Scientist: One residue stands out on this target, a CpXC domain-containing protein from Agathobacter: a lone tryptophan on a loop, held between a lysine and an aspartate. More acids and several tyrosines lie on the strands around it. What does such a surface ask of an antibody? Here are the sequences, numbered straight along each chain.

Target: MIKIEKSICHCGKCGKEFEVKWDVDYVSSYERSMGEEYEYEGEDTFYCPNCDNEIQGKLSIYEYPVGCFNYEQITDVEDSFATKQSYFKEPRVAFFDL

Starting design, an antibody Fv with heavy chain HC and light chain LC: VH: EVQLQESGPSLVKPSQTLSLTCSVTGDKHPYRSWSWIRKFPGNKLEYMGYIVHDDLTPYHPSLKSRISITRDTSKNQYYLQLNSVTTEDTATYYCARGDLRYWGQGTSVTVSS VL: DIVLTQSPATLSVTPGDSVSLSCRASQSVDDDLHWYQQKSHESPRLLIKYANQRASGIPSRFSGSGSGTDFTLSINSVETEDFGMYFCQQDDSFPFTFGGGTKLEIK

Computed backbone of the complex, before any changes:
């Protein structure tokens, strides 16, 4: 089970910081020395609550070994005003059994 | 771009098994979770169950004894089987992506003698 | 099972009116409350996820608020294309459940 905390989005147009929640899906696995490494990916669009700037990005999360967070990254960040100043603070990610 | 299409019979007799197929195109991540939802007459929606990438299939407790959700990854198809149907199973059946962002058009199923 | 109670059952309005639709959960669902629109002969469309996060491509006149047990969908200046059914849905606890819906209709 993967749990993703809310992250912070910074609007490159107006500077507003606001909370966003990502959805990710499993996309692949790769066998390594301590078992499977799982990859999760989510792409989404978020709207700035102050200026309605449309900010998109892609979150990638890697679980290795199973049950353990390995690392994450956010890529492909763009916004509807082409500011190149919008960004996300990476969310806290945890994995747990049910 | 992502498209889901339900197919199967529109009429099923009581005590028989309802079998529906969800065909998915345009999704670049074939191991996503997929859901079956039904809408009863009177606009009541019921989340029936879903299938995740490792074939875990959580089912609604009221259906757990007679429902099966399976998949064929090579065809990108997902299957609903509901055994021992009654007239109370008359509904429009939808498949949807696990995030419920994309839904099929729905297929109407009537259970009647 | 978590029961979602939507009110009112029917809301009759004139285009241009602003409206609020209520969804109340029988126990806390945190922010795991989502809103859908379903027009006649169409499939549901996701409007708001996680109580207040507008889905991609949804007009800014739609907004959501609330957390825990009390949630509101707001439509600022209703347009003719907004008439139809609105459902809330929770995925905090399995089985995932939907509200009974609110019908938004022309007065």
């Amino acid at each position: 089970m993967i749990k993703i905390e809310k992250s912070i989005c910074h609007c490159g147009k107006c500077g507003k910081e606001f909370e966003v929640k990502w959805d990710v899906d499993y996309v692949s696995s790769y066998e390594r020395s301590m078992g499977e490494e799982y990859e999760y990916e989510g792409e989404d669009t978020f709207y700035c609550p102050n200026c309605d700037n449309e900010i998109q990005g892609k979150l990638s999360i890697y679980e290795y070994p199973v049950g353990c967070f390995n690392y994450e990254q956010i890529t492909d960040v763009e916004d509807s005003f082409a500011t190149k100043q919008s960004y996300f603070k990476e969310p806290r990610v945890a994995f747990f059994d049910l | 771009e992502v498209q889901l299409q339900e197919s199967g019979p529109s009429l099923v007799k009581p005590s028989q098994t309802l079998s529906l197929t969800c065909s998915v195109t345009g999704d670049k991540h074939p191991y996503r979770s997929w859901s079956w939802i039904r809408k009863f007459p009177g606009n009541k929606l019921e989340y029936m169950g879903y299938i995740v990438h490792d074939d875990l299939t959580p089912y609604h407790p009221s259906l757990k004894s007679r429902i099966s959700i399976t998949r064929d990854t090579s065809k990108n198809q997902y299957y609903l089987q509901l055994n021992s149907v009654t007239t109370e199973d008359t509904a429009t059946y939808y498949c949807a992506r696990g995030d419920l962002r994309y839904w099929g058009q729905g297929t109407s199923v009537t259970v009647s003698s | 099972d978590i029961v979602l109670t939507q009110s009112p059952a029917t809301l009759s309005v004139t285009p241009g009116d602003s409206v609020s639709l209520s969804c109340r959960a029988s126990q806390s669902v945190d922010d795991d409350l989502h809103w859908y629109q379903q027009k006649s002969h169409e499939s549901p469309r996701l409007l708001i996820k996680y109580a207040n996060q507008r889905a991609s491509g949804i007009p800014s006149r739609f907004s959501g608020s609330g957390s825990g047990t009390d949630f509101t969908l707001s439509i600022n200046s209703v347009e003719t294309e907004d008439f139809g059914m609105y459902f809330c849905q929770q995925d905090d606890s399995f089985p995932f459940t939907f509200g009974g819906g609110t019908k938004l209709e022309i007065k």

Colleague: The tryptophan is the target's Trp22, flanked by Lys21 and Asp23. Asp25, Glu41, Asp44 and Asp52 make the area largely acidic, Lys6 and Lys21 are the basic spots, and Tyr26, Tyr38 and Tyr47 offer aromatic faces. In the starting model, HC covers Tyr26 and its surroundings, while LC reaches the two lysines, Tyr47 and Asp52. Nobody has measured binding here: the structures and the effects we discuss all come out of a prediction model.

Scientist: Start with HC histidine 53 to phenylalanine, in CDR-H2. How does that replacement fare?

Colleague: It is strongly disfavored by the calculation, so the starting design remains the best design so far. His53 packs against the target's Tyr26. Phe53 still does, and adds Tyr38, so the visible contacts do not account for the drop. Perhaps the loss of histidine's polar, potentially positive ring matters on such an acidic surface.

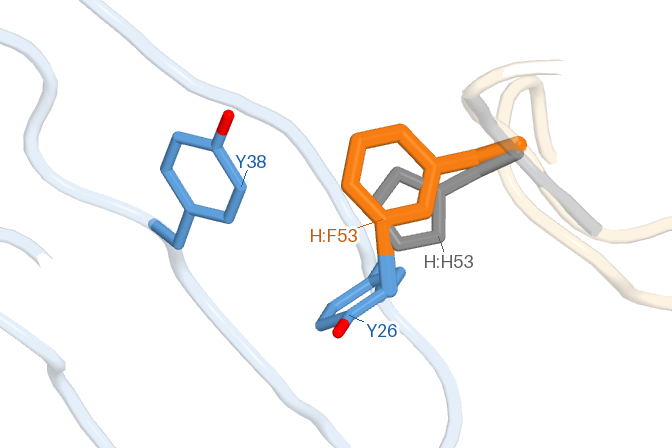
HC histidine 53 to phenylalanine beside the target's Tyr26 and Tyr38, with the old side chain gray, the new one orange and the target blue. Dashes in these pictures mark polar contacts in a single prediction; only those that persist from model to model count as bonds in the text.

Scientist: Now LC arginine 54 to phenylalanine, in CDR-L2.

Colleague: Predicted affinity decreases sharply, and the replacement is dropped. Arg54 does two jobs in the best design so far: it lies against the target's Tyr47 and forms a salt bridge with Asp52. With Phe54 the model finds no placement it trusts. An aromatic ring could in principle still suit a tyrosine, but it has no charge to offer Asp52, which is the likely problem.

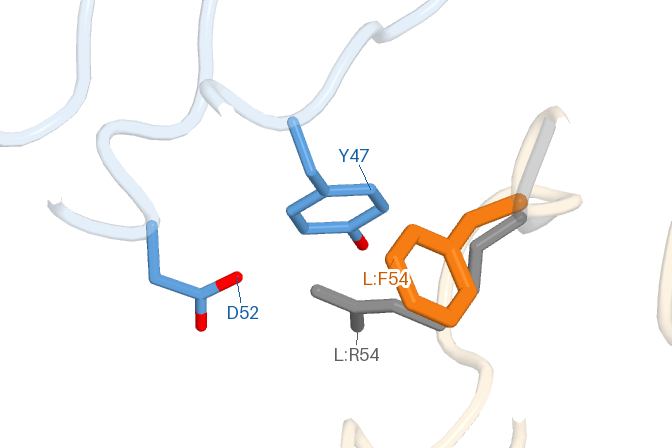
LC arginine 54 to phenylalanine, the variant laid onto the earlier design's pose, with the target's Tyr47 and Asp52.

Scientist: What about LC aspartate 31 to asparagine, in CDR-L1?

Colleague: By the model, this version is far less likely to bind, and the best design so far is unchanged. Asp31 forms a salt bridge with the target's Lys6. Asparagine is about the same size but uncharged, so it cannot keep that pairing, and the pose is no longer reliable. Whether the lost charge alone explains so large a fall is not something the contacts can show.

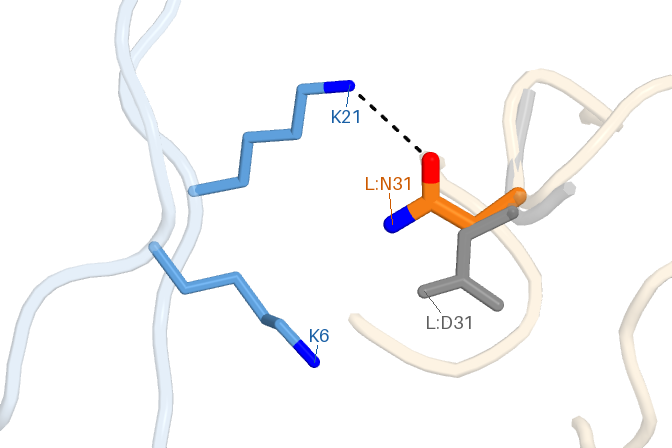
LC aspartate 31 to asparagine, with the target's Lys6 and Lys21.

Scientist: Next is HC arginine 101 to lysine, in CDR-H3.

Colleague: This one is predicted to be neutral, so it is not carried forward. Arg101 forms a salt bridge with the target's Asp44, while Lys101 shows no steady contact with the target at all. Since lysine keeps the positive charge, a general attraction to this acidic area may make up for the missing bridge.

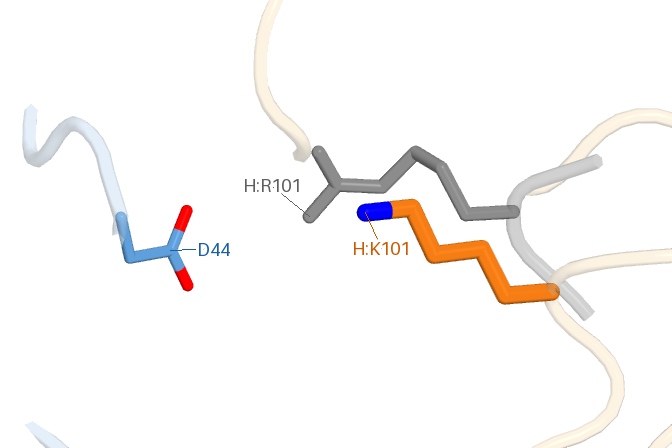
HC arginine 101 to lysine, with the target's Asp44.

Scientist: And the same residue with its charge reversed, HC arginine 101 to glutamate?

Colleague: That comes out far behind in the prediction, and Arg101 stays. The salt bridge to the target's Asp44 cannot form, and no dependable pose emerges. A negative side chain here would probably be repelled by Asp44, whereas either basic residue avoids that.

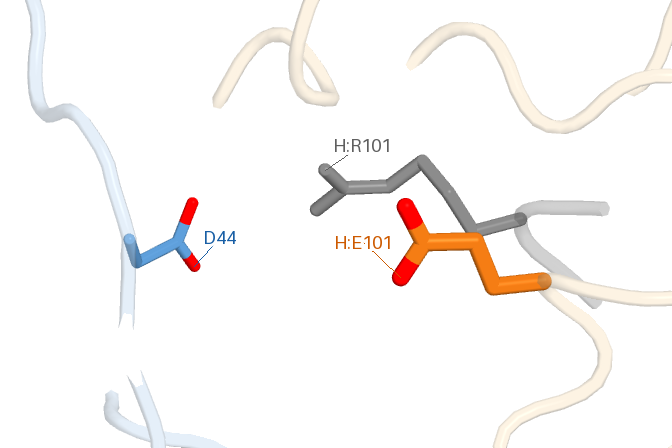
HC arginine 101 to glutamate, with the target's Asp44.

Scientist: Back to CDR-L2, with LC arginine 54 to leucine.

Colleague: The replacement is predicted to be highly deleterious, and it goes no further. Arg54's packing on the target's Tyr47 and its salt bridge with Asp52 have no trustworthy successor in the model. Leucine is greasy and uncharged, so, like phenylalanine, it leaves Asp52 without a partner.

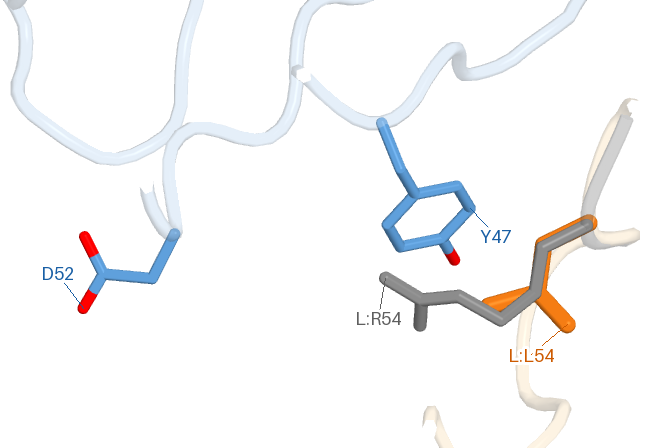
LC arginine 54 to leucine, with the target's Tyr47 and Asp52.

Scientist: In CDR-H2, HC valine 52 to arginine. What does this step do?

Colleague: Predicted affinity increases, and Arg52 is carried forward in the new best design so far. Yet neither Val52 nor Arg52 has a steady contact with the target. The shifts are nearby: HC His29 now packs on the target's Asp25, while HC Arg32 gives up its own packing there. That exchange hardly explains a gain. An added positive charge facing an acidic surface may help from a distance.

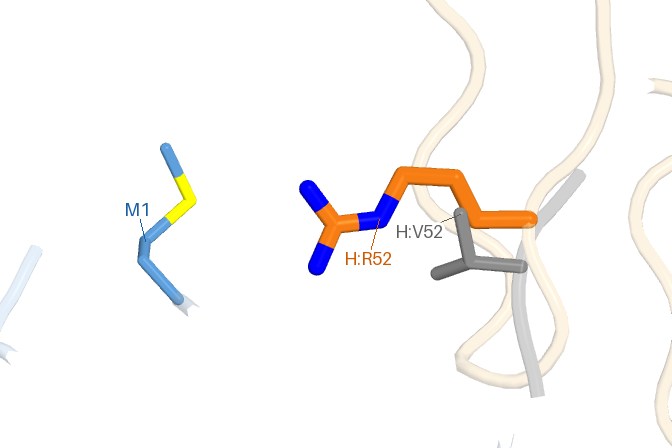
HC valine 52 to arginine, with the target's Met1.

Scientist: On top of Arg52, then, HC tryptophan 34 to tyrosine, in CDR-H1.

Colleague: The calculation barely separates the two, so Trp34 is kept. Position 34 has no steady contact with the target in either version. Around it, HC His29 loses its packing on the target's Asp25 and Tyr26 and its hydrogen bond to the Tyr26 backbone, while HC Arg32 regains packing on Asp25. One aromatic residue stands in for another, which may be why the overall result hardly moves.

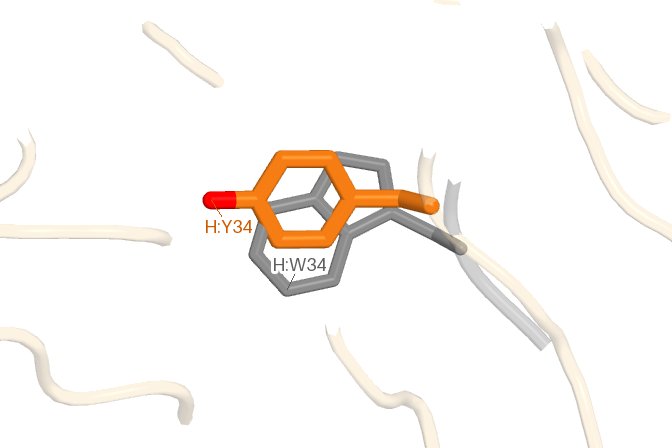
HC tryptophan 34 to tyrosine, with no target residue close enough to be drawn.

Scientist: Also in CDR-H1, HC lysine 28 to serine?

Colleague: It is less likely to bind, by the model, and Lys28 stays. Lysine 28 makes no steady contact with the target, and neither does Ser28, but the neighboring HC His29 loses its packing on the target's Asp25 and Tyr26. Serine also removes a positive charge from a binder that faces many acids, a plausible reason for the decline.

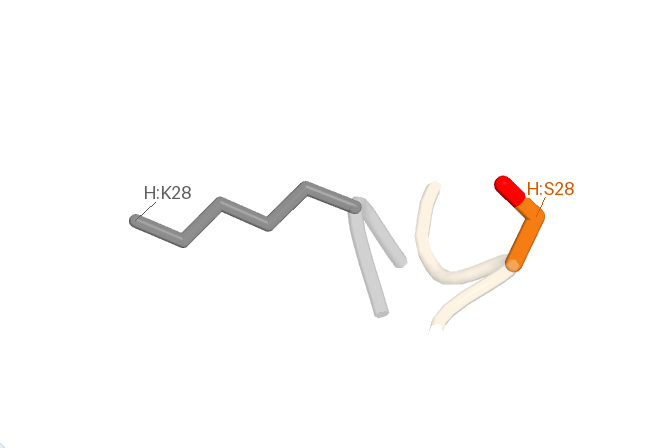
HC lysine 28 to serine, the old binder laid onto the new pose, with no target residue close enough to be drawn.

Scientist: HC aspartate 54 to glycine, in CDR-H2. Where does that land?

Colleague: Ahead of the best design so far in the prediction, so Gly54 joins Arg52 and both are carried forward. Position 54 itself has no steady contact before or after. Nearby, HC His29 again lets go of the target's Asp25 and Tyr26, but HC Arg32 packs on Asp25, and HC Ser33 hydrogen-bonds to Asp25 through both its backbone and its side chain. Taking a negative charge off the binder may ease its approach to this acidic surface.

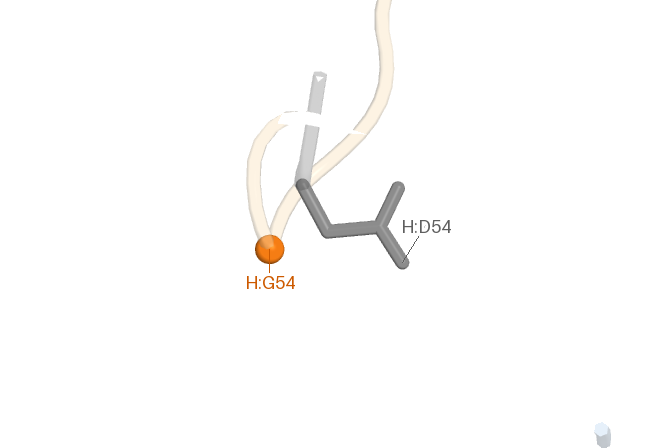
HC aspartate 54 to glycine, with no target residue close enough to be drawn.

Scientist: With Arg52 and Gly54 in place, how does HC histidine 53 to phenylalanine do?

Colleague: It is disfavored again, though less severely than in the starting design, and His53 stays. In the present best design so far, His53 packs on the target's Tyr26 and Tyr38; Phe53 keeps only Tyr26. HC Ser33 also loses its hydrogen bonds to Asp25, although HC Arg32 gains a salt bridge there. The earlier inference still fits: a purely hydrophobic ring lacks histidine's polar character.

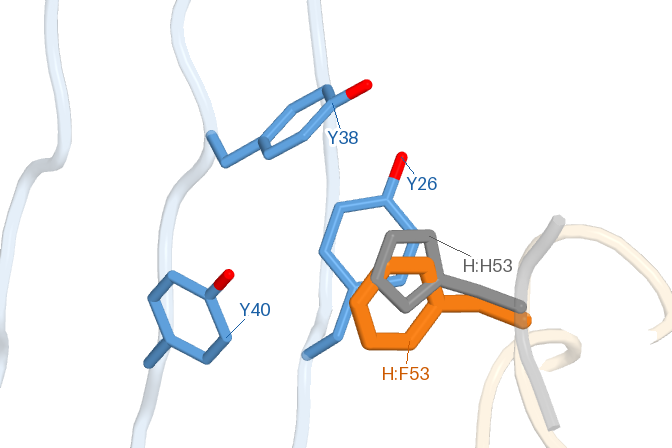
HC histidine 53 to phenylalanine in the later design, with the target's Tyr26, Tyr38 and Tyr40.

Scientist: Consider HC serine 33 to tyrosine, in CDR-H1.

Colleague: The model puts this far behind, and Ser33 is retained. Its two hydrogen bonds to the target's Asp25 vanish, and Tyr33 makes only glancing contact with Met1 and Asp25. On the other chain, LC Ser56 loses its packing on the target's Thr45. Tyrosine is much bulkier than serine, so it may simply be too large for this spot.

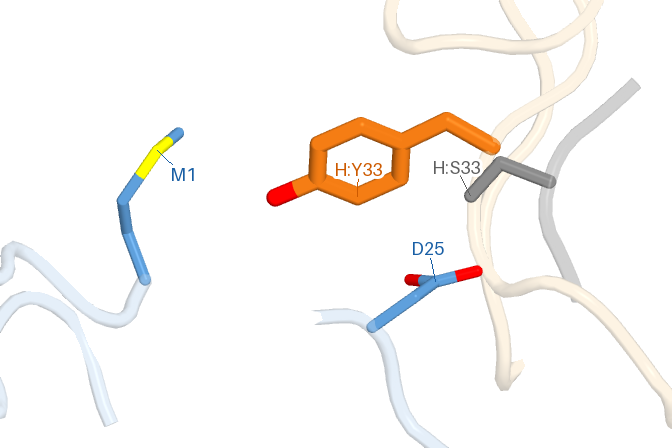
HC serine 33 to tyrosine, with the target's Met1 and Asp25.

Scientist: Over to CDR-L2, and LC tyrosine 50 to glutamate.

Colleague: A large predicted loss, so Tyr50 remains. It packs on the target's Lys21 and Asp23, and with Glu50 the model offers no pose worth reading contacts from. Glutamate might have attracted Lys21, but it also gives up the aromatic ring and sets a negative charge near Asp23, which is probably unfavorable.

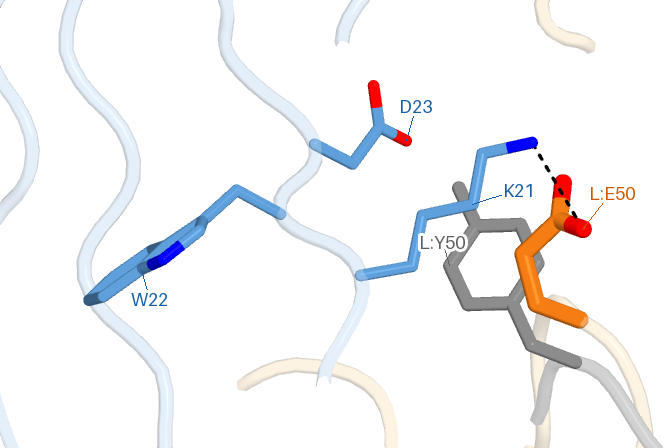
LC tyrosine 50 to glutamate, with the target's Lys21, Trp22 and Asp23.

Scientist: Does the shorter acid, LC tyrosine 50 to aspartate, behave any differently?

Colleague: No, it is also strongly disfavored by the calculation, and the best design so far stands. Tyr50's packing on the target's Lys21 and Asp23 is again replaced by no reliable arrangement. Aspartate shares glutamate's drawbacks: no ring, and a negative charge close to Asp23.

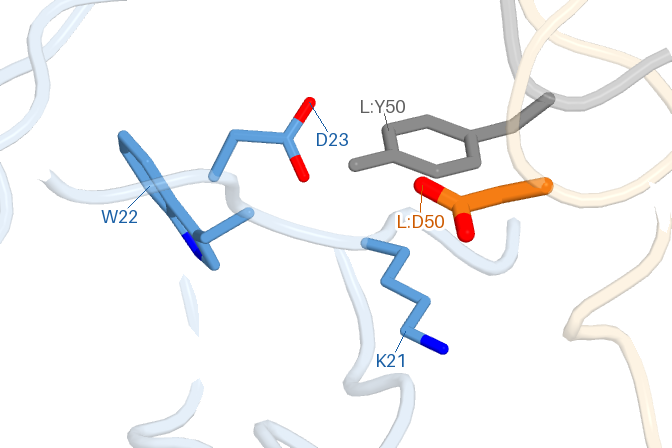
LC tyrosine 50 to aspartate, with the target's Lys21, Trp22 and Asp23.

Scientist: Return to CDR-L1 for LC aspartate 31 to serine.

Colleague: This step is predicted to make next to no difference, so Asp31 stays. Asp31 both packs on the target's Lys6 and forms a salt bridge with it; Ser31 makes a hydrogen bond to Lys6 instead. That small polar contact may be enough. It also means that lost charge cannot by itself explain the poor result for asparagine, which was judged in the starting design rather than this one.

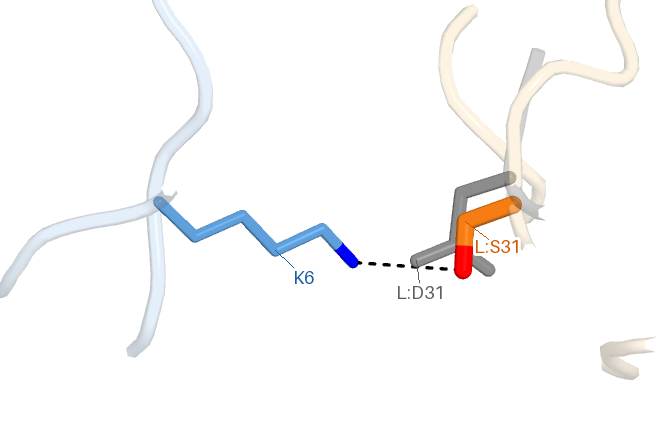
LC aspartate 31 to serine, with the target's Lys6.

Scientist: Then HC serine 33 to asparagine, a smaller change than tyrosine.

Colleague: The prediction turns against it, but less heavily than against tyrosine, and Ser33 is kept. Both hydrogen bonds to the target's Asp25 disappear, and Asn33 has no steady contact. HC Arg32 gains a salt bridge with Asp25, which evidently does not make up the difference in the model. Asparagine is polar but larger than serine, so size is again a reasonable suspect.

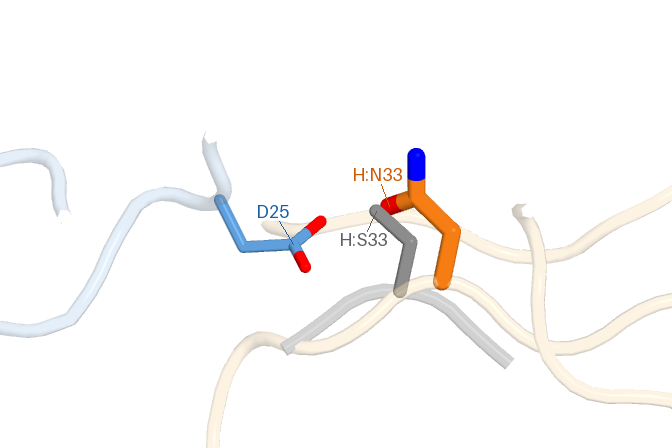
HC serine 33 to asparagine, with the target's Asp25.

Scientist: And LC arginine 54 to leucine, now alongside Arg52 and Gly54?

Colleague: Far less likely to bind, by the model, just as in the starting design, so Arg54 stays. The packing on the target's Tyr47 and the salt bridge with Asp52 are lost, with no confident pose in their place. The HC replacements do not rescue leucine, which still has no charge for Asp52.

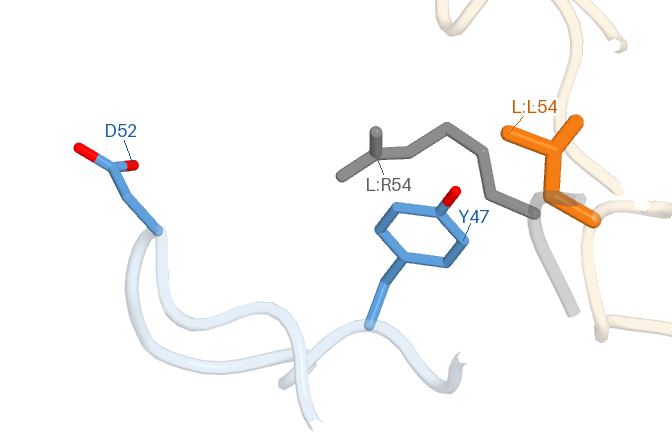
LC arginine 54 to leucine in the later design, with the target's Tyr47 and Asp52.

Scientist: Which design finishes on top, and what separates it from the start?

Colleague: The one carrying HC valine 52 to arginine and HC aspartate 54 to glycine. Each is favored when it is added, and together they put the design far ahead of the start in the prediction.

Final design: VH: EVQLQESGPSLVKPSQTLSLTCSVTGDKHPYRSWSWIRKFPGNKLEYMGYIRHGDLTPYHPSLKSRISITRDTSKNQYYLQLNSVTTEDTATYYCARGDLRYWGQGTSVTVSS VL: DIVLTQSPATLSVTPGDSVSLSCRASQSVDDDLHWYQQKSHESPRLLIKYANQRASGIPSRFSGSGSGTDFTLSINSVETEDFGMYFCQQDDSFPFTFGGGTKLEIK

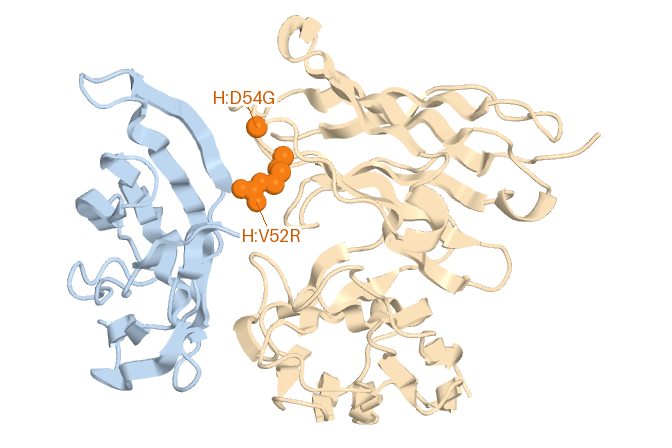
The whole final complex, target pale blue and binder pale orange, with the side chains that differ from the start, at HC 52 and HC 54, as orange spheres.

Scientist: So what does this target want from a binder?

Colleague: The predictions favor a binder that answers the acids with positive charge and keeps its own acids for the lysines. LC position 54 is the clearest case: it wants arginine, for the target's Tyr47 and Asp52, and both hydrophobic substitutes fail badly. HC position 101, near Asp44, accepts arginine or lysine but not glutamate. Away from direct contact, arginine at HC 52, lysine at HC 28 and glycine rather than aspartate at HC 54 are all preferred, which fits a general charge effect without proving one.

Scientist: And the positions where charge is not the main point?

Colleague: LC position 50 favors tyrosine, against Lys21 and Asp23, and should not be acidic. HC position 53 favors histidine over phenylalanine, beside Tyr26 and Tyr38. HC position 33 favors a small serine near Asp25; asparagine costs something and tyrosine much more. At LC position 31, facing Lys6, aspartate and serine look equivalent, while asparagine looks poor, though only in the starting design. HC position 34 tolerates tryptophan or tyrosine.

Other modelled contacts, such as LC Asp32 with Lys21, LC Lys49 with Asp44 and HC Tyr31 on Tyr26, look sensible, but no replacement tests them. The things to avoid, then, are acids facing the target's aspartates, greasy side chains where arginine meets Asp52, and bulk at HC 33.